Q: How does the starting design sit on its target? It is a 63-residue minibinder against a glycosyltransferase 2-like domain-containing protein from an Acidobacteriota bacterium.

Target: MPPITAILHTCNDAERLGRALESLRPCDEFLVVDHGSTDATLRVAREYGARIRTAEPNLSQRNYLVSVLHDWVLYLLPSESLTEGLEASLYEWKLYEAGDVAAIPACSAFVREETRDGWTEGRPSTRLIPKGWNNWNGDFPREASNTMMLQGDLLRFRLP

Starting binder: ESEVERLVREYGPEEGFVIAQALMNNPAYLKSLPPEERRRFIKSYVKLYKYLAREHPEFLASL

Predicted structure:
């Protein structure tokens, strides 16, 4: 059973973070890396039992991940939420044996962005990564070409 | 019809959820299902949880 740590980078996300964390029920640990929030962001994170780290300007993503409890990490923006289908895919992921998933380099999910008129068509984004992942574009996982596509979508909300 | 939907039909959403949650916490049960039926079960469980969280949050808080 490969448990999952969710990681979220936050800055003044009090109005959206709860929606994101509510959609992460399949995950076993939350790590919030906070970039100097002055609103209720950290209170919301604590209410969900998240571990909190203060972002440091020169710290690599590997340094945040060295202390997480689980070998698989789900990267999510505070403005995003898992659909029911993607939640189900993560529950199914957790039924595999650790050896069964060890050969998978990473998993991607389609992301649909909210617009004034609806939702964009899904774009793949690499989001479920091994703890030792070392391929980053800033704070965001760099797209990998050989990922397993998870069924279901991430929704990226416009507001809040 | 998934097993969660059957439980809701027979026992109502609240008692059906308690039984479904027990099955979700039983990996041997979930692994015993054909893959298509397992996915339907899990999706129905997630939908039921979200319904109760929205419409009867006091019930979930009581568990």
């Amino acid at each position: 059973m490969p448990p999952i740590t969710a990681i979220l980078h936050t800055c003044n996300d009090a109005e959206r973070l709860g929606r994101a964390l509510e959609s992460l029920r399949p995950c076993d640990e939350f790590l919030v890396v906070d970039h100097g929030s002055t609103d209720a962001t950290l209170r919301v994170a604590r209410e969900y039992g998240a571990r909190i780290r203060t972002a440091e300007p020169n710290l690599s993503q590997r340094n945040y991940l060295v202390s997480v409890l689980h070998d698989w990490v789900l990267y999510l923006l505070p403005s995003e939420s898992l659909t029911e289908g993607l939640e189900a895919s993560l529950y199914e992921w957790k039924l595999y044996e650790a050896g069964d998933v060890a050969a998978i380099p990473a998993c991607s999910a389609f992301v649909r962005e909210e617009t004034r008129d609806g939702w964009t068509e899904g774009r793949p984004s690499t989001r479920l990564i091994p703890k030792g992942w070392n391929n980053w574009n800033g704070d965001f996982p760099r797209e990998a070409s050989n990922t397993m596509m998870l069924q279901g979508d991430l929704l990226r909300f416009r507001l809040p | 019809e998934s097993e969660v939907e059957r439980l809701v039909r027979e026992y109502g959403p609240e008692e059906g959820f308690v039984i479904a949650q027990a099955l979700m916490n039983n990996p041997a049960y979930l692994k015993s299902l054909p893959p298509e039926e397992r996915r339907r079960f899990i999706k129905s469980y997630v939908k039921l949880y979200k319904y109760l969280a929205r419409e009867h949050p006091e019930f979930l808080a009581s568990l």

A: Every structure and effect here is predicted, and none comes from measurement. The binder's fourth helix lies along the target helix carrying Glu84, Glu87, Ala88, Tyr91 and Glu92, and also reaches target Arg25. From the binder's second helix, Met24 meets target Tyr91, while Leu30 and Lys31 in the third rest against target Leu95.

Q: What does Lys47→Glu do in the binder's fourth helix?

A: Lys47 lies against target Glu84. The mutant ranks lower than the starting design, which remains the incumbent. No reliable pose emerges, possibly because the two acidic side chains repel.

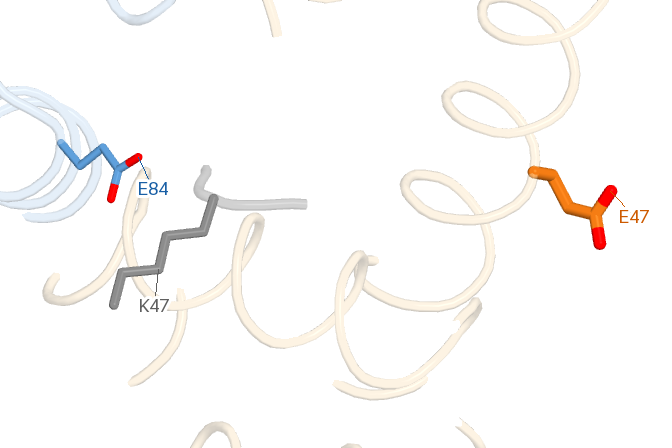
Lys47→Glu is overlaid on the earlier pose near target Glu84, with the old side chain gray, the new one orange and the target blue. In every panel, a dashed line is a polar contact in that particular model; the text goes by what most predictions agree on, which may be fewer bonds.

Q: And Lys43→Arg, a turn away?

A: Lys43 only grazes target Gly85 and Ala88. The calculation disfavors the mutation and cannot place the binder confidently. The charge is unchanged, and such light contacts do not explain the result.

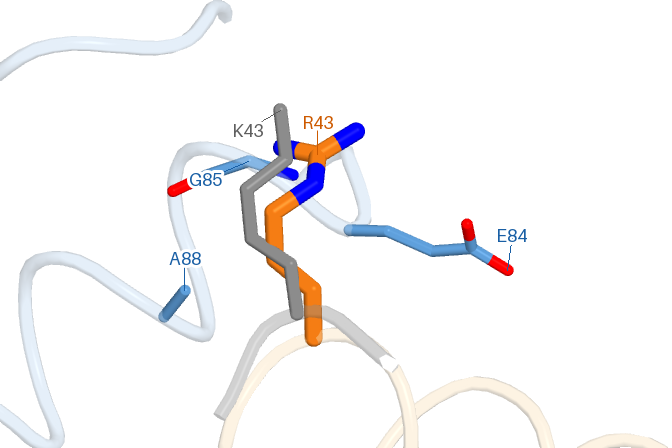
Lys43→Arg is shown with target Glu84, Gly85 and Ala88.

Q: What about Tyr45→Leu in the same helix?

A: Tyr45 brushes target Tyr91. Leucine is predicted to impair binding. The pose becomes uncertain, hinting that the aromatic side chain matters more than its slight contact suggests.

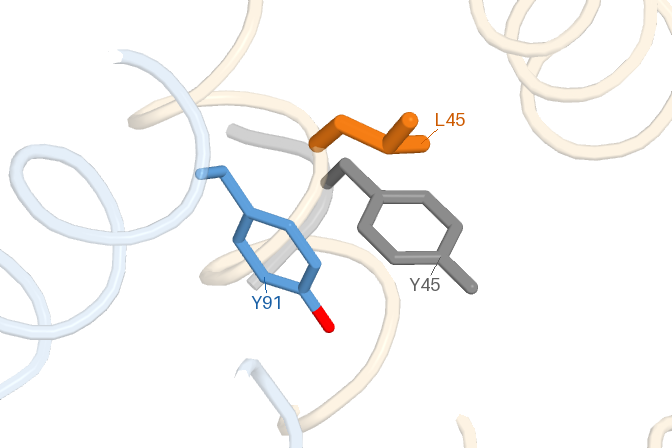
Tyr45→Leu appears beside target Tyr91.

Q: How does Gln21→Glu fare?

A: Gln21, in the second helix, has no stable partner on the target. The modelled interface improves greatly, and this mutant becomes the incumbent. Glu21 forms a salt bridge with target Arg25, binder Tyr45 gains a hydrogen bond to that same arginine, and binder Ile42 now touches target Glu92. The new charge probably helps hold Arg25 where the tyrosine can reach it.

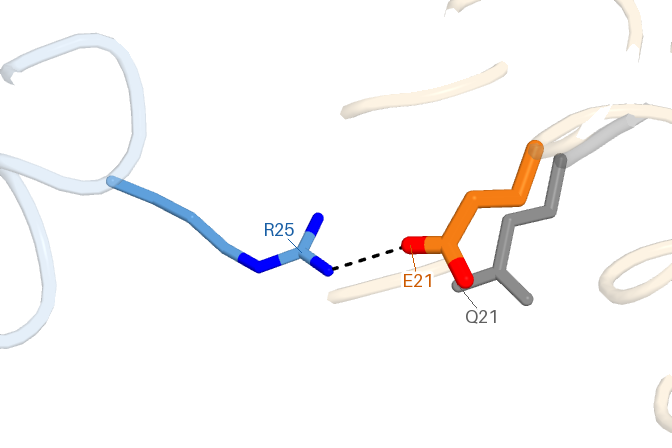
Gln21→Glu is drawn with target Arg25.

Q: With Glu21 in place, what does Ile42→Glu do?

A: Ile42, in the fourth helix, nestles against target Ala88, Tyr91 and Glu92. The mutant ranks far lower and has no dependable pose. Burying a carboxylate in a largely nonpolar patch, next to another acid, is probably costly.

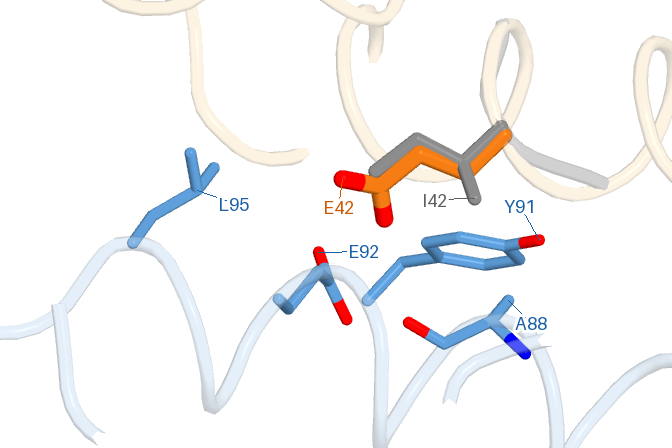
Ile42→Glu is overlaid on the earlier pose among target Ala88, Tyr91, Glu92 and Leu95.

Q: And Phe17→Met in the second helix?

A: Phe17 has only marginal contact with target Arg25. Predicted affinity decreases sharply, and the binder's placement becomes unclear. The contacts offer little explanation, though the ring may support the binder's own fold.

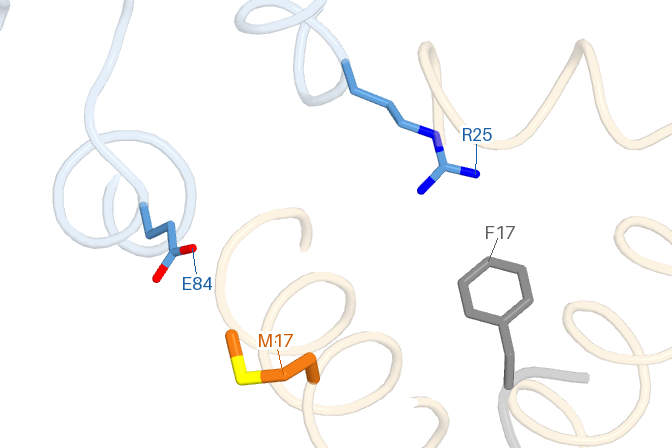
Phe17→Met is superposed on the earlier pose with target Arg25 and Glu84.

Q: What happens with Tyr49→Phe?

A: Tyr49, in the fourth helix, leans on target Arg25. The modelled interface deteriorates. Phenylalanine keeps that contact, but binder Ile42 loses touch with target Glu92. The hydroxyl may suit these polar surroundings better than a bare ring does.

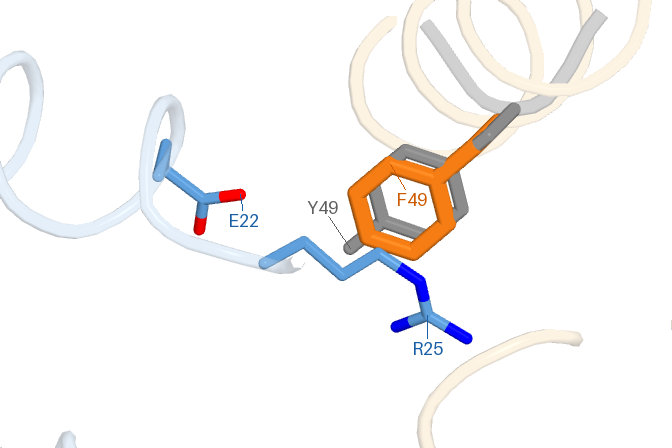
Tyr49→Phe is shown near target Glu22 and Arg25.

Q: What about reversing a charge with Arg39→Glu?

A: Arg39, also in the fourth helix, hydrogen-bonds to the target's Gly85 backbone, Ser89 and Gln151, and forms a salt bridge with target Glu92. The reversal is strongly disfavored by the calculation, which finds no convincing pose. Glutamate cannot donate those hydrogen bonds and probably repels Glu92.

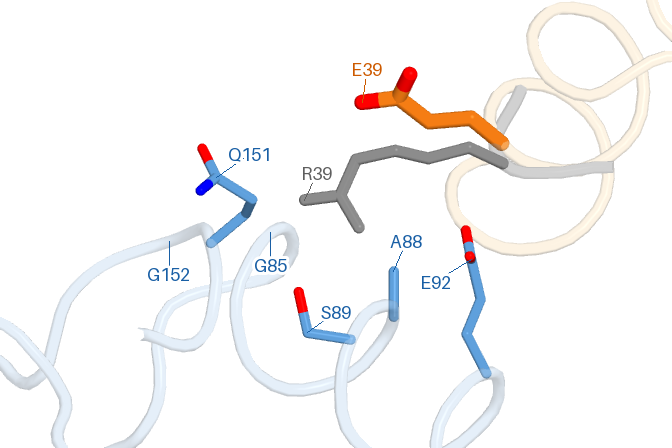
Arg39→Glu appears with target Gly85, Ser89, Glu92 and Gln151.

Q: And keeping the charge, with Arg39→Lys?

A: The same arginine network is at stake, and this mutant also ranks far below the incumbent. Lysine retains the links to target Ser89 and Glu92 but loses Gly85 and Gln151. Charge alone seems insufficient: arginine's branched tip can bridge more partners than a single amine.

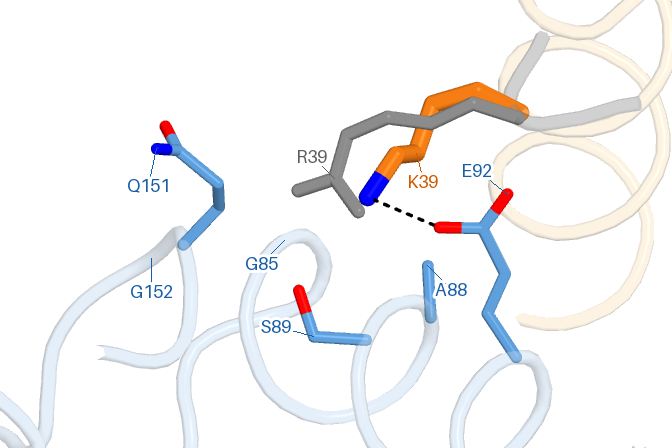
Arg39→Lys is drawn with target Gly85, Ser89, Glu92 and Gln151.

Q: What does Ala53→Arg do, farther along that helix?

A: Ala53 scarcely reaches target Glu22. Predicted affinity increases, and Arg53 joins Glu21 in the incumbent. The longer side chain lies against Glu22 and forms a salt bridge with it, apparently extending the interface to a charge that alanine cannot use.

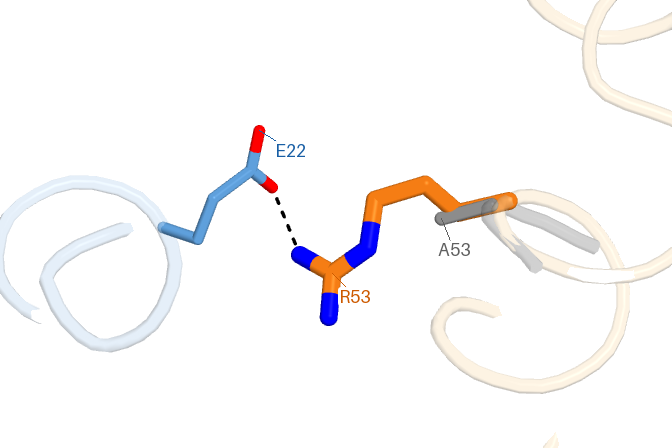
Ala53→Arg is shown beside target Glu22.

Q: How about Leu30→Ile?

A: Leu30 sits against target Leu95. The modelled interface deteriorates markedly. Isoleucine still touches Leu95, but a salt bridge that the incumbent makes between binder Arg38 and target Glu92 disappears. Branching nearer the backbone may shift the third helix, although the contacts do not establish this.

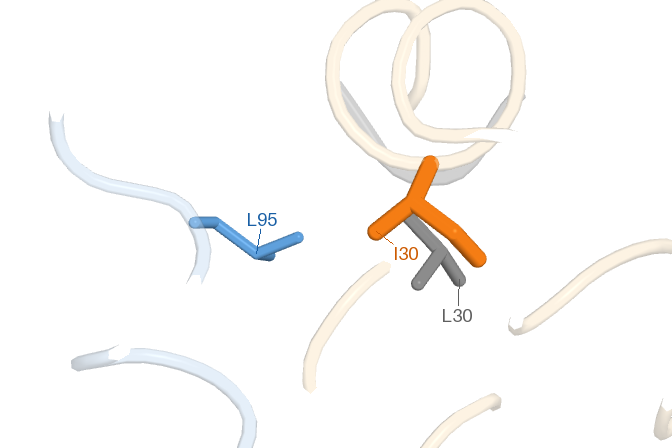
Leu30→Ile appears next to target Leu95.

Q: What comes of Tyr45→Ala?

A: In the incumbent, Tyr45 hydrogen-bonds to target Arg25 and rests on target Tyr91. The mutation is predicted to impair binding severely. Alanine keeps neither contact, and binder Val46 loses Tyr91 too. New contacts from binder Arg38 to target Leu95 and binder Tyr49 to target Glu22 do not compensate. Together with the leucine mutant, this suggests that the position needs tyrosine's reach and polar tip.

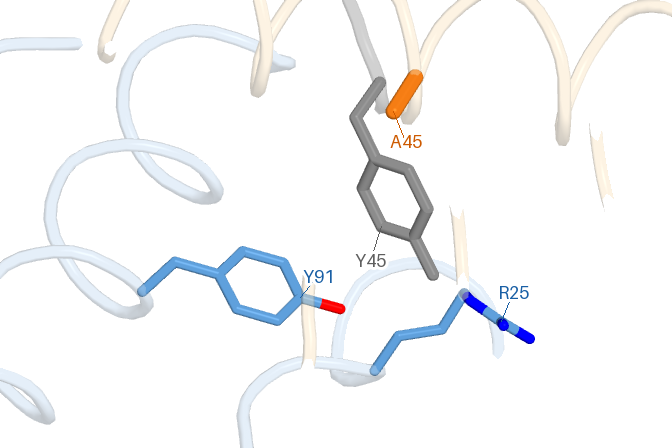
Tyr45→Ala is drawn with target Arg25 and Tyr91.

Q: And Met24→His?

A: Met24 presses against target Tyr91. The mutant ranks much lower, with no trustworthy pose. A rigid, polar imidazole probably fits that aromatic surface less well than a flexible, nonpolar methionine.

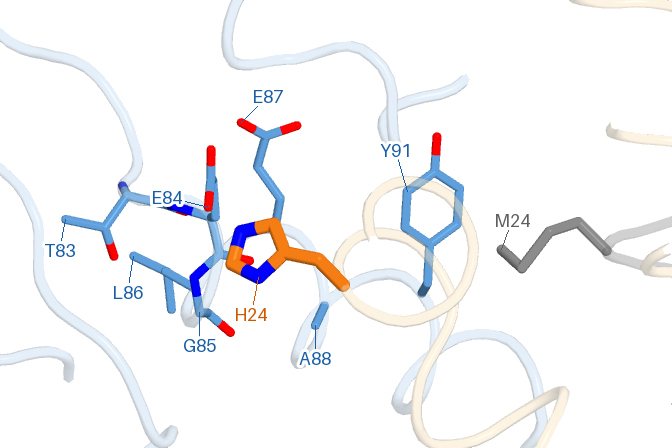
Met24→His is overlaid on the earlier pose near target Glu84, Glu87, Ala88 and Tyr91.

Q: What does Lys50→His do?

A: Lys50, in the fourth helix, touches target Glu84 and forms a salt bridge with target Glu87. Histidine is favored by the calculation and enters the incumbent. It lies against Glu87 and hydrogen-bonds to it. Meanwhile, binder Tyr49 gains a hydrogen bond to target Glu22, and binder Arg38 loses its bridge to target Glu92. A compact hydrogen-bonding group may fit here better than a long charged one.

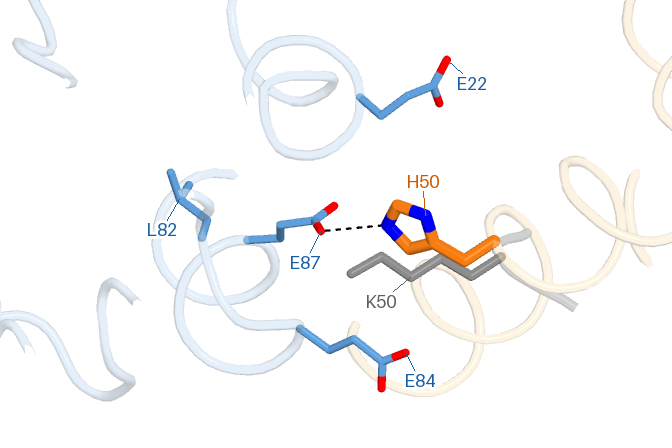
Lys50→His is shown with target Glu22, Leu82, Glu84 and Glu87.

Q: How does Pro27→Lys fare in the third helix?

A: Pro27 lightly touches target Met1 and Leu95. The ranking is essentially unchanged, so the incumbent keeps proline. Lysine contacts Leu95 and forms a salt bridge with target Glu97, but an ion pair at the rim may gain little over contact with water.

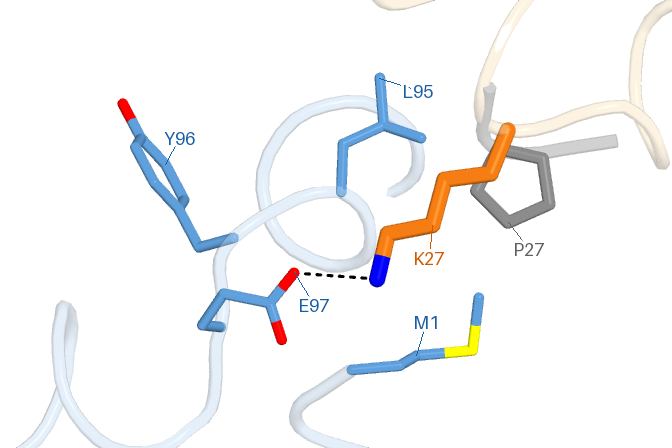
Pro27→Lys appears with target Met1, Leu95, Tyr96 and Glu97.

Q: What about Ile42→Leu?

A: At this stage Ile42 contacts target Ala88 and Tyr91. The modelled interface improves, and Leu42 is carried forward. It keeps both contacts and adds target Glu92. Binder Arg38 regains its salt bridge to Glu92 as binder Arg39 lets go of that residue, and Tyr49 loses its hydrogen bond to target Glu22. Given the glutamate result, the site seems to prefer a nonpolar side chain, with leucine's shape fitting better.

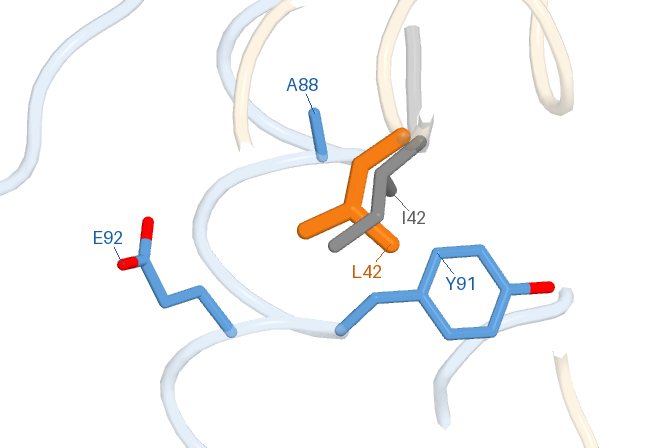
Ile42→Leu is drawn among target Ala88, Tyr91 and Glu92.

Q: And Lys31→Tyr?

A: Lys31 rests on target Leu95, hydrogen-bonds to its backbone and forms a salt bridge with target Glu97. Predicted affinity decreases steeply. Tyrosine preserves both interactions with Leu95 but loses the salt bridge, so the positive charge is probably what matters.

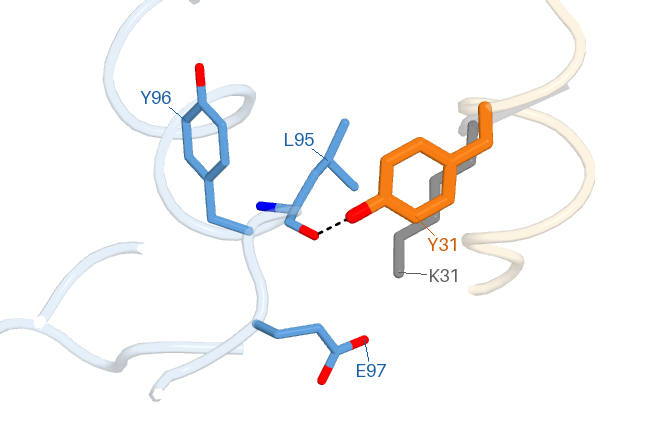
Lys31→Tyr is shown with target Leu95, Tyr96 and Glu97.

Q: Which design ranks highest overall?

A: The one carrying Gln21→Glu/Ile42→Leu/Lys50→His/Ala53→Arg. It ranks far above the start, and its interface is predicted with confidence.

Final binder: ESEVERLVREYGPEEGFVIAEALMNNPAYLKSLPPEERRRFLKSYVKLYHYLRREHPEFLASL

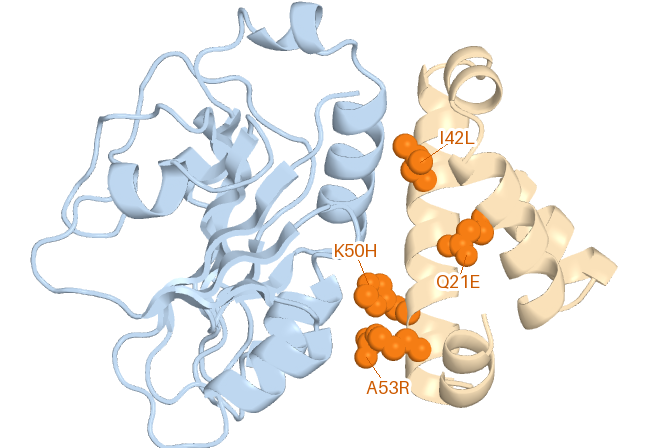
The final complex shows the target in pale blue and the binder in pale orange, with side chains that differ from the start as orange spheres.

Q: What does this target want from a binder?

A: The predictions favor a nonpolar center, with binder Met24, Leu42 and Val46 around target Tyr91, and binder Leu30 on target Leu95. Binder Tyr45 links that center to target Arg25.

Around it they favor matched polar partners: an acid at binder position 21 for target Arg25, arginine at 53 for target Glu22, lysine at 31 for target Glu97, lysine at 47 beside target Glu84, and histidine at 50 for target Glu87. Position 39 prefers arginine, which spans target Gly85, Ser89 and Gln151.

They disfavor polar replacements at binder positions 24 and 42, acids facing the target's glutamates, and the loss of aromatic side chains at 17 and 45. Even conservative swaps at 30, 39, 43 and 49 rank lower, and an added salt bridge, as at 27, need not increase predicted affinity.